# A nanobody against a Dermacoccus peptidase C39 domain

The surface this nanobody covers combines a patch of aromatic side chains, an exposed stretch of strand and the face of a helix. It belongs to a peptidase C39 domain-containing protein from Dermacoccus, of which the sequence here may be a single domain.

Target: MTEPDQVQGADWEAWRTVGCGVEALHHVLTQADVDVNLNEVLRAALAADGYDDALGWRHRALVEVAAAHGVPGEIVSGLDVDTLTHNGGAVWLVSVTAPEQFACTHLVAPDSRDGRLDVFWPQVHPQFGGRFLADPRWFGPKMTGRGTQFEVSA

Starting nanobody: QVQLQESGGGLVQAGGSLRLSCAASGRTLGTYFIGWFRQAPGKEREFVATVEWKEGIEVYADFVKGRFTLSRDNAKNMVYLQMNSLKPEDTAVYYCGAIPASALFPSVSDVAYWGQGTQVTVSS

A model of the two together, with the target as the first chain:
């Protein structure tokens, strides 16, 4: 549970190690050409009661933050990697299975051109980059089946 | 145990190409991703690309997409990294590494076995 003073004074550097949902949402908003920084996204997500110590970042809170910036999204269940590859050009936030020691990991699956996925994976380690070009067979088994499809204007 | 030996490094002009080779040997290779990492002077070692040994499932860091390509020859127990359009910022020691297939990320911290490294120098 996030205390009110933590929301008001929240800083990205202090939240970085558990900030996967915020970093992924910031990526989504950036793809939608929204001019917002990580601290602003972090504070909005925390104000929406978006973080849980056991479950990580709540999808509903992230959707609410995105909608407040004019980027509506719809939470989808039963999401598989074939849906991502057949919906190239869509902007997604995708829930993946993580070991118990991680709070959560959320991904954005951009265009599936060339039969690969260009995956933004929030940084969990300084030496591990935020984007990967990955075989769908690598990504698919990590998916929990829950994600959000965002409407991004051209 | 897994043993890895790199070769193919050298000096090349910007815009040039090199192919790195990693000879892998040992028991249980099929339980690993075998791949490439690099360490530039004064920087931390970073992921470049991996391939799952048995099925050939590939993952690339975004900074190398379109320029570097993995391939493998299972009959010779080799993994290759074809590096095209080389830039001075690609200058680094390149290491072959074996990551358990159960690892969540192709992370330096999850590498179980390292090769000795091979120097790549790209002159401007």
């Amino acid at each position: 549970m996030t205390e009110p003073d933590q929301v008001q004074g929240a800083d990205w550097e202090a939240w970085r190690t558990v900030g996967c949902g915020v970093e992924a949402l910031h990526h989504v908003l950036t793809q939608a050409d929204v001019d917002v920084n990580l601290n602003e996204v972090l504070r909005a997500a925390l104000a929406a009661d978006g973080y849980d110590d056991a479950l990580g970042w709540r999808h509903r809170a992230l959707v609410e933050v995105a909608a407040a910036h004019g980027v509506p999204g719809e939470i989808v269940s039963g999401l598989d990697v074939d849906t991502l590859t057949h919906n190239g050009g869509a902007v997604w936030l995708v829930s993946v299975t993580a070991p118990e020691q991680f709070a959560c990991t959320h991904l954005v699956a951009p265009d599936s051109r060339d039969g690969r996925l260009d995956v933004f994976w929030p940084q969990v380690h300084p030496q591990f980059g935020g984007r990967f070009l990955a075989d769908p067979r690598w990504f698919g088994p990590k998916m929990t089946g829950r994600g959000t499809q965002f409407e991004v204007s051209a | 145990q897994v043993q890895l030996q790199e070769s193919g490094g050298g000096l090349v002009q910007a815009g040039g190409s090199l192919r790195l080779s990693c000879a892998a040997s040992g028991r249980t290779l099929g339980t690993y991703f075998i791949g490439w990492f690099r360490q530039a002077p004064g920087k931390e070692r970073e992921f470049v690309a991996t391939v799952e040994w048995k099925e050939g499932i590939e993952v690339y860091a975004d900074f190398v997409k379109g320029r570097f390509t993995l391939s493998r020859d299972n009959a010779k127990n080799m993994v290759y990294l074809q590096m095209n359009s080389l830039k001075p910022e690609d200058t680094a020691v390149y290491y072959c590494g074996a990551i358990p297939a159960s690892a969540l990320f192709p992370s330096v911290s999850d590498v179980a076995y390292w090769g000795q490294g091979t120097q790549v120098t790209v002159s401007s």

Residues are numbered sequentially along each chain, with no antibody numbering scheme. All structures and binding outcomes here are computed predictions, and none is measured.

The target's aromatic patch is made of W121 and F132 on strands, F128 in a loop and W138 on the helix. The binder's CDR3 lies over the first three, while F33 of CDR1 and I57 and V59 of CDR2 meet W138. Binder E58, Y60 and D62 form backbone hydrogen bonds with target D135, L133 and R131, respectively. Each candidate is made from, and compared with, the best design so far, called the current lead.

## CDR3 and the aromatic patch

Candidate 1 makes two CDR3 changes, F105M and S109M, and the modelled interaction gets much stronger. Binder F105 packs against target W121 and F128; the flexible methionine keeps both and also reaches G129 and F132. At 109, serine only grazes target Q127, whereas methionine packs against it. Binder V59 also gains contact with target A134. Better fit at either changed site could explain the gain, and both changes enter the current lead.

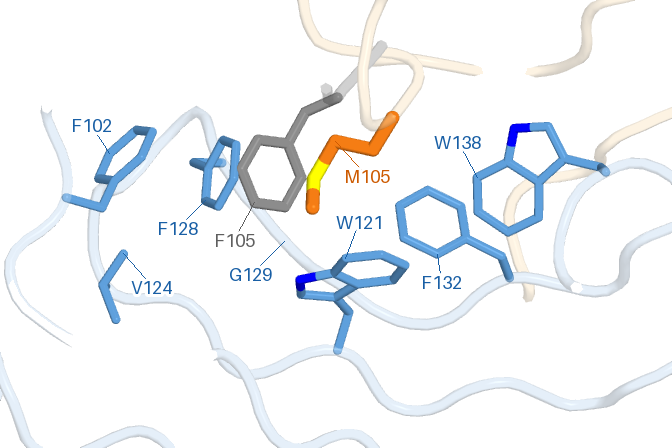
F105M among target W121, F128, G129, F132 and W138, with the old side chain gray, the new one orange and target residues blue. Each close-up shows one of several predicted models, with close polar atoms joined by dashes; the discussion ignores those that don't recur across predictions.

Candidate 2 pairs E55D in CDR2 with M105W and is predicted to impair binding severely. No reliable bound arrangement emerges. In the lead, E55 only brushes target R137, while M105 sits among the aromatic rings. A rigid indole may be too bulky there, though the shorter acid at 55 could contribute.

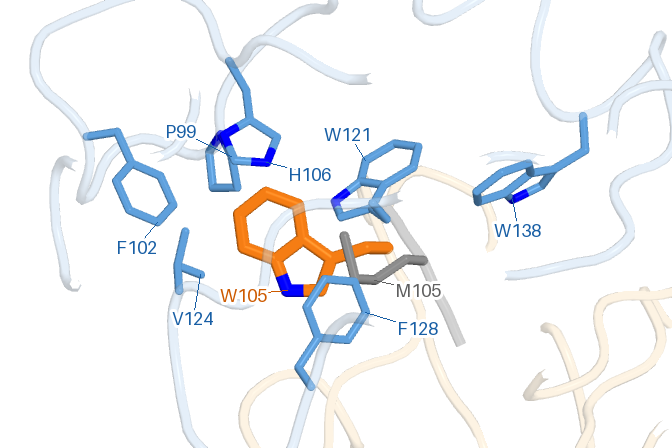
M105W with target P99, W121, F128 and W138.

With E58N in CDR2 and M105Y, candidate 3 sees its modelled interface deteriorate sharply, again without a dependable placement. Asparagine cannot make the salt bridge that binder E58 forms with target R116, and tyrosine brings a ring and a hydroxyl into methionine's nonpolar surroundings. Either could be responsible, and the lead stands.

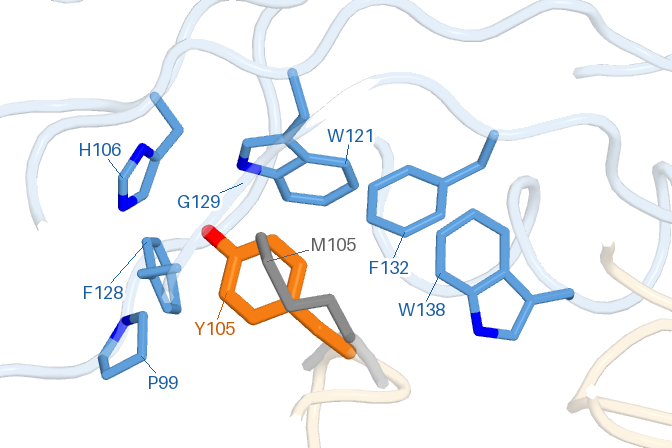
M105Y, overlaid on the earlier design's pose, near target W121, F128, F132 and W138.

Candidate 4 combines E55Q and M105L, which together are predicted to improve binding. Glutamine at 55 skims target R137 just as glutamate does. Leucine keeps target W121, F128 and F132 and exchanges G129 for W138, so it touches the whole aromatic patch. Its compact, branched shape plausibly suits the space between the rings, although the charge removed at 55 may also matter. Both changes are carried forward.

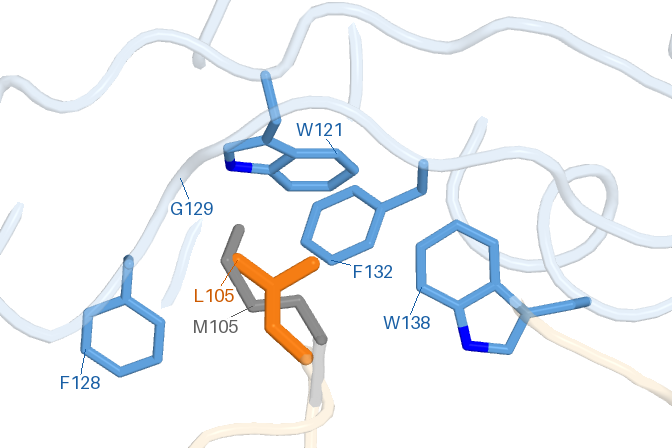
M105L with target W121, F128, G129, F132 and W138.

In candidate 5, L105F and S107Y make the modelled interaction far weaker, and the complex cannot be placed with confidence. In the lead, the hydroxyl of CDR3 residue S107 hydrogen-bonds to the backbone of target Q127. Tyrosine holds its hydroxyl much farther out, so it probably forfeits that bond while phenylalanine adds bulk nearby.

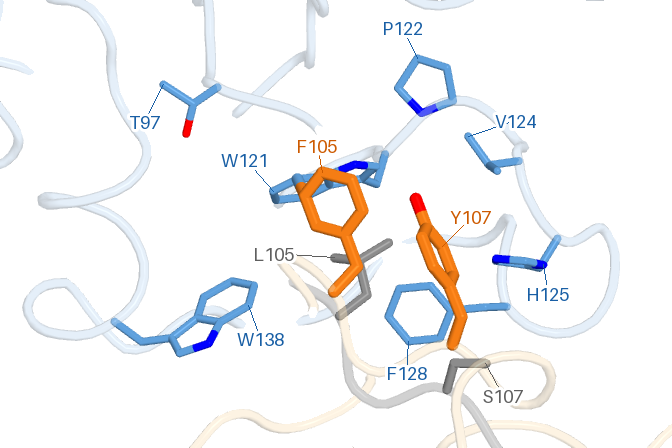
L105F and S107Y near target W121, V124, H125, F128 and W138.

Candidate 6 takes L105F with M109K, and the modelled interface deteriorates badly. Its binding mode is uncertain too. Lysine puts a charge where binder M109 packs on target Q127, but the accompanying phenylalanine prevents a verdict on lysine itself.

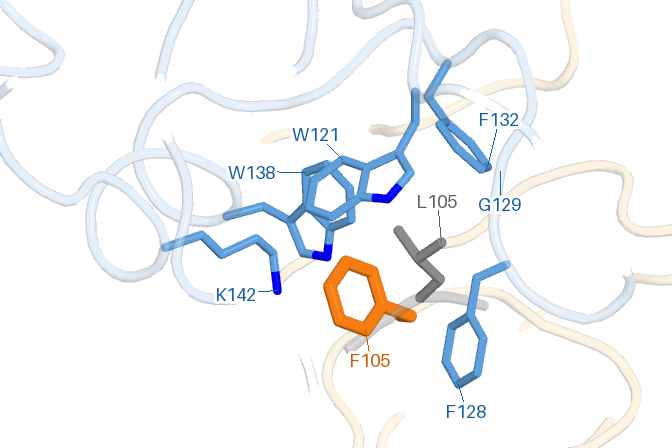
L105F, overlaid on the earlier design's pose, near target W121, F128, F132, W138 and K142.

L104I and L105S, neighbours in CDR3, make up candidate 7 and are predicted to impair binding greatly. No trustworthy pose results. The lead's L104 packs on target P99, W121, F128 and K142, and its backbone hydrogen-bonds to K142. Isoleucine alters that shape, while a small, polar serine at 105 likely leaves the aromatic patch poorly filled.

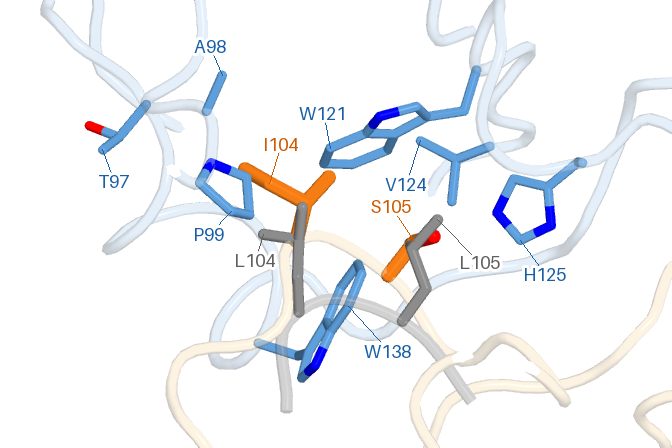
L104I and L105S near target A98, P99, W121 and W138.

Candidate 8 carries L105F alone, and the modelled interaction gets much weaker. Phenylalanine retains all of leucine's partners and adds target G129, while binder V59 loses target A134. These contacts do not readily explain so large a drop. The ring may fit less comfortably and displace its neighbours; touching more residues need not mean fitting better. The lead keeps leucine.

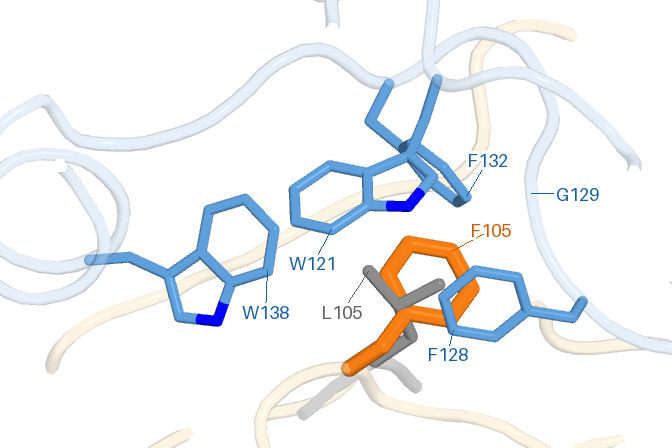
L105F with target W121, F128, G129, F132 and W138.

## CDR1 and CDR2 beside the helix

Candidate 9 changes CDR1 with F33L, and the modelled interface deteriorates steeply. Binder F33 packs on target W138, and with leucine in its place no convincing complex forms. The tryptophan seems to need a broad, flat partner on this side, which a smaller aliphatic group cannot supply.

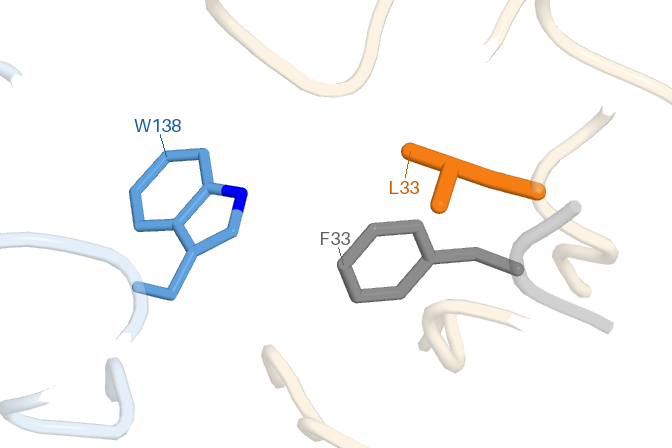
F33L beside target W138.

E58W, the CDR2 change in candidate 10, is predicted to improve binding. The salt bridge to target R116 goes, but the backbone pairing with target D135 stays. Tryptophan packs along target L133, A134 and D135 and makes further hydrogen bonds to D135. Binder G56 gains a backbone hydrogen bond to target R137, while V59 loses A134. A broad ring with a hydrogen-bond donor apparently offers more here than the charge pair, and W58 joins the current lead.

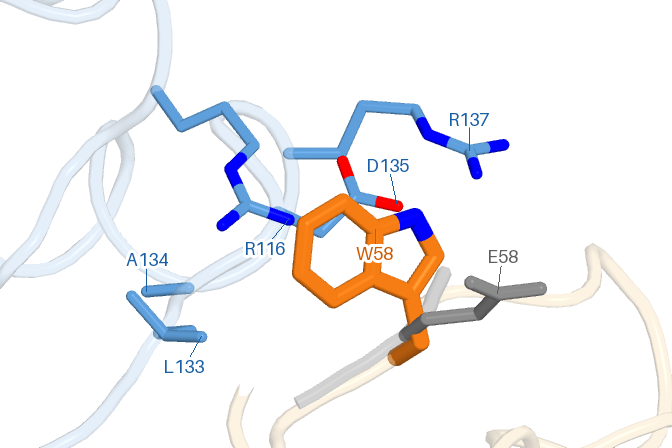
E58W with target R116, L133, A134, D135 and R137.

## Around the aromatic patch and W138

Candidate 11 introduces L105E in CDR3, and the modelled interaction becomes far weaker. There is no credible pose to inspect. Leucine is surrounded by the target's aromatic side chains, and burying a carboxylate among them would probably cost its hydration with little in return.

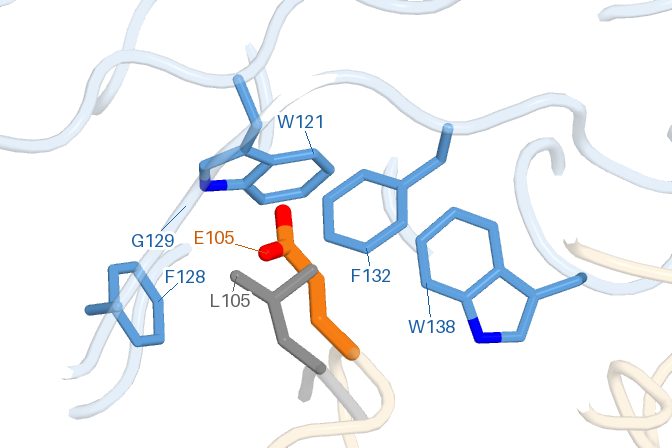
L105E, overlaid on the earlier design's pose, near target W121, F128, F132 and W138.

For candidate 12, L105M and P106H bring a large deterioration of the modelled interface. Methionine now reaches only target W121 and F128. Binder P106 packs on target F132, whereas histidine packs on and hydrogen-bonds to W138 instead. Both positions thus leave F132, and binder G56 loses its bond to target R137. Since methionine reaches F132 in candidate 1, losing proline's rigidity may be reshaping the loop, though the two effects are not separated.

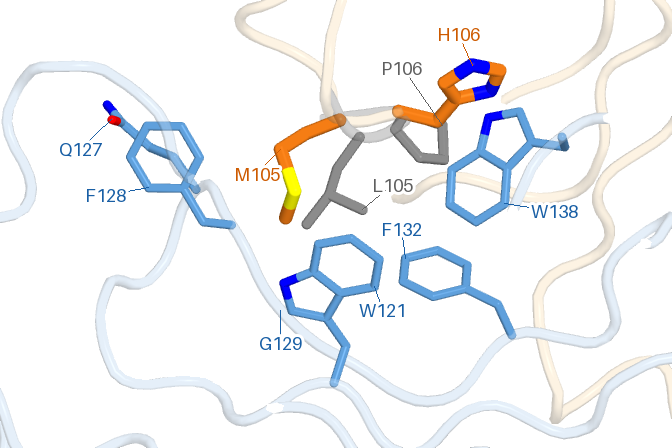
L105M and P106H with target W121, F128, F132 and W138.

Candidate 13, with I57V in CDR2 and L105N, is predicted to impair binding heavily. Valine preserves isoleucine's contacts with target D135, R137 and W138. Asparagine keeps target F128 and W138 but loses W121 and F132. That points tentatively to position 105, where a polar amide seems a poor substitute for a hydrocarbon of similar size.

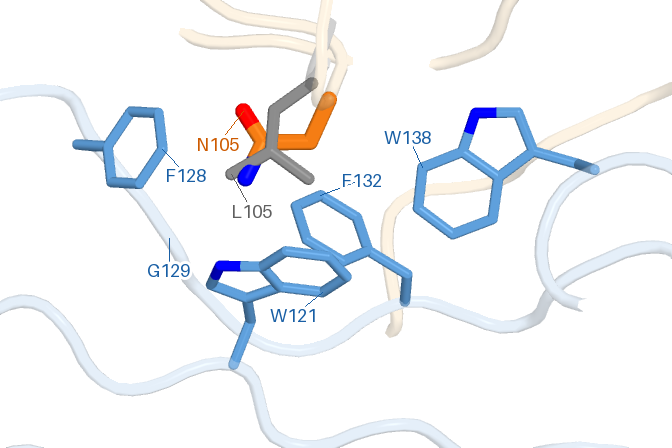
L105N with target W121, F128, G129, F132 and W138.

Candidate 14 places Q55W and I57L in CDR2, and the modelled interaction weakens drastically. The binder's position becomes uncertain. In the current lead, Q55 makes a backbone hydrogen bond to target R137, and I57 rests on D135, R137 and W138. Extra bulk at 55 or shifted branching at 57 might disturb this fit against the helix.

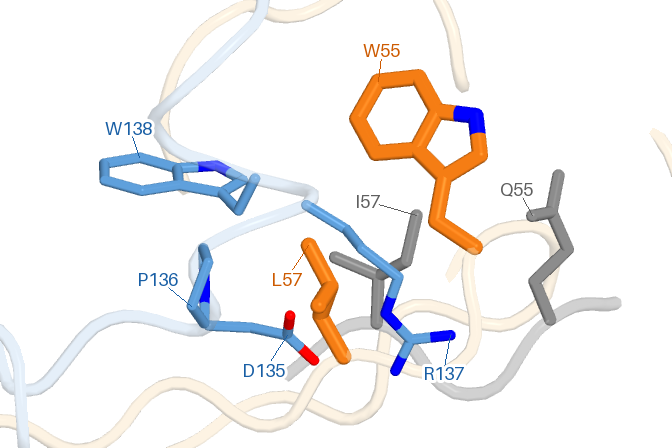
I57L and Q55W, overlaid on the earlier design's pose, near target D135, P136, R137 and W138.

In candidate 15, L105F comes with A112D in CDR3, and the modelled interface deteriorates. Phenylalanine packs only on target W121 and F128, giving up F132 and W138. Neither residue at 112 makes lasting contact with the target. Framework K65 gains a salt bridge to target D118 but also approaches the like-charged R131. The poorer coverage of the patch is a likely cause, and the lead is unchanged.

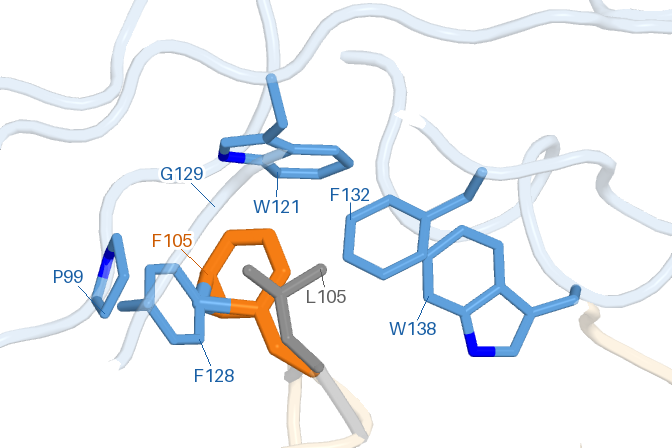
L105F with target P99, W121, F128, F132 and W138.

## The edges of the interface

Candidate 16 makes the single CDR2 change W58H, which is predicted to impair binding substantially. Histidine retains only the backbone pairing with target D135, losing the other hydrogen bonds and the packing along L133 to D135. Binder Q55 and G56 also lose their bonds to target R137. The smaller ring appears unable to cover this stretch or to steady the adjacent turn.

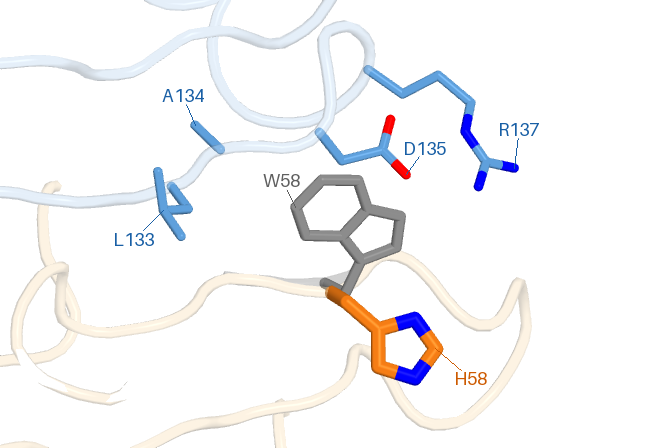
W58H with target L133, A134, D135 and R137.

Candidate 17 brings L104V and M109Y into CDR3, and predicted binding is essentially unchanged. Valine gives up packing on target A98 and K142 but keeps P99, W121, F128 and the backbone hydrogen bond to K142. Tyrosine packs on target Q127 as methionine does, and binder L105 gains target G129. Both sites may tolerate some variation, or a loss may offset a gain. Neither change is adopted.

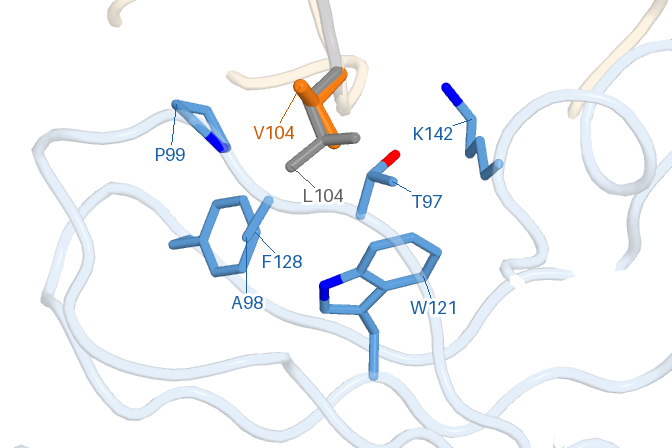
L104V with target A98, P99, W121, F128 and K142.

With I57M in CDR2 and M109Q in CDR3, candidate 18 has a much weaker modelled interaction. Methionine holds target R137 and W138 but loses D135. Binder W58 gains packing on target R116 while losing a backbone hydrogen bond to D135. Glutamine at 109 still packs on target Q127. The contacts suggest that CDR2 sits less well, although a cost from the more polar residue at 109 remains possible.

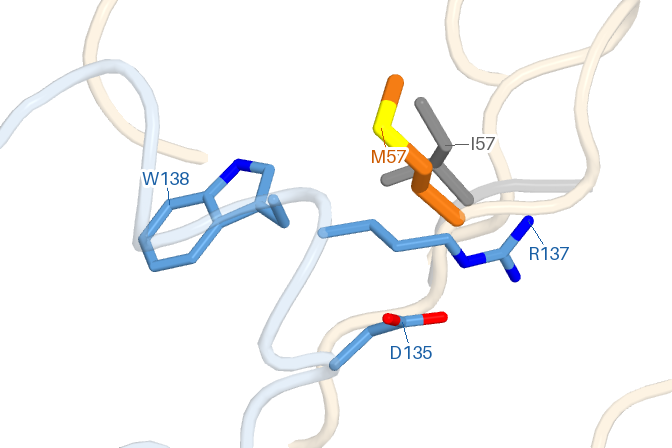
I57M with target D135, R137 and W138.

## What this surface asks of a binder

The best design overall is candidate 10, which differs from the start by E55Q, E58W, F105L and S109M. Its interface is modelled with confidence, and it is predicted to bind far better than the starting nanobody.

Final nanobody: QVQLQESGGGLVQAGGSLRLSCAASGRTLGTYFIGWFRQAPGKEREFVATVEWKQGIWVYADFVKGRFTLSRDNAKNMVYLQMNSLKPEDTAVYYCGAIPASALLPSVMDVAYWGQGTQVTVSS

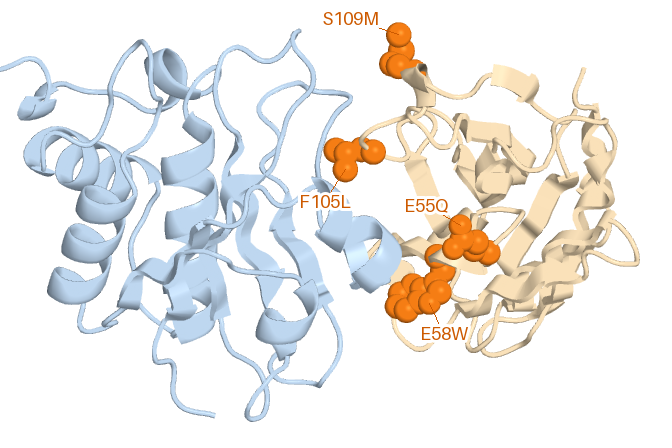
The final complex, with the target pale blue, the binder pale orange and side chains that differ from the start as orange spheres.

The predictions favor a medium-sized aliphatic side chain at binder position 105, with leucine spanning target W121, F128, F132 and W138. Phenylalanine and glutamate each fare much worse as single changes, and every candidate with a larger ring or a polar residue there also loses ground. At binder position 33 the preference runs the other way, for phenylalanine over leucine against target W138.

At binder position 58 the predictions favor tryptophan, which packs along target L133 to D135 and hydrogen-bonds to D135, over glutamate or histidine. The backbone bonds from binder 58, 60 and 62 to the target, and from 55 and 56 to target R137, look worth preserving.

Evidence for the remaining positions comes only from paired changes. It leans toward keeping binder I57 against the helix, P106 on target F132 and S107 bonded to target Q127, with a nonpolar residue at 104 and a sizeable, largely nonpolar one at 109. Above all, the predictions favor avoiding charge, polarity or excess bulk in the middle of the aromatic patch, and avoiding smaller replacements for the binder's rings at 33 and 58.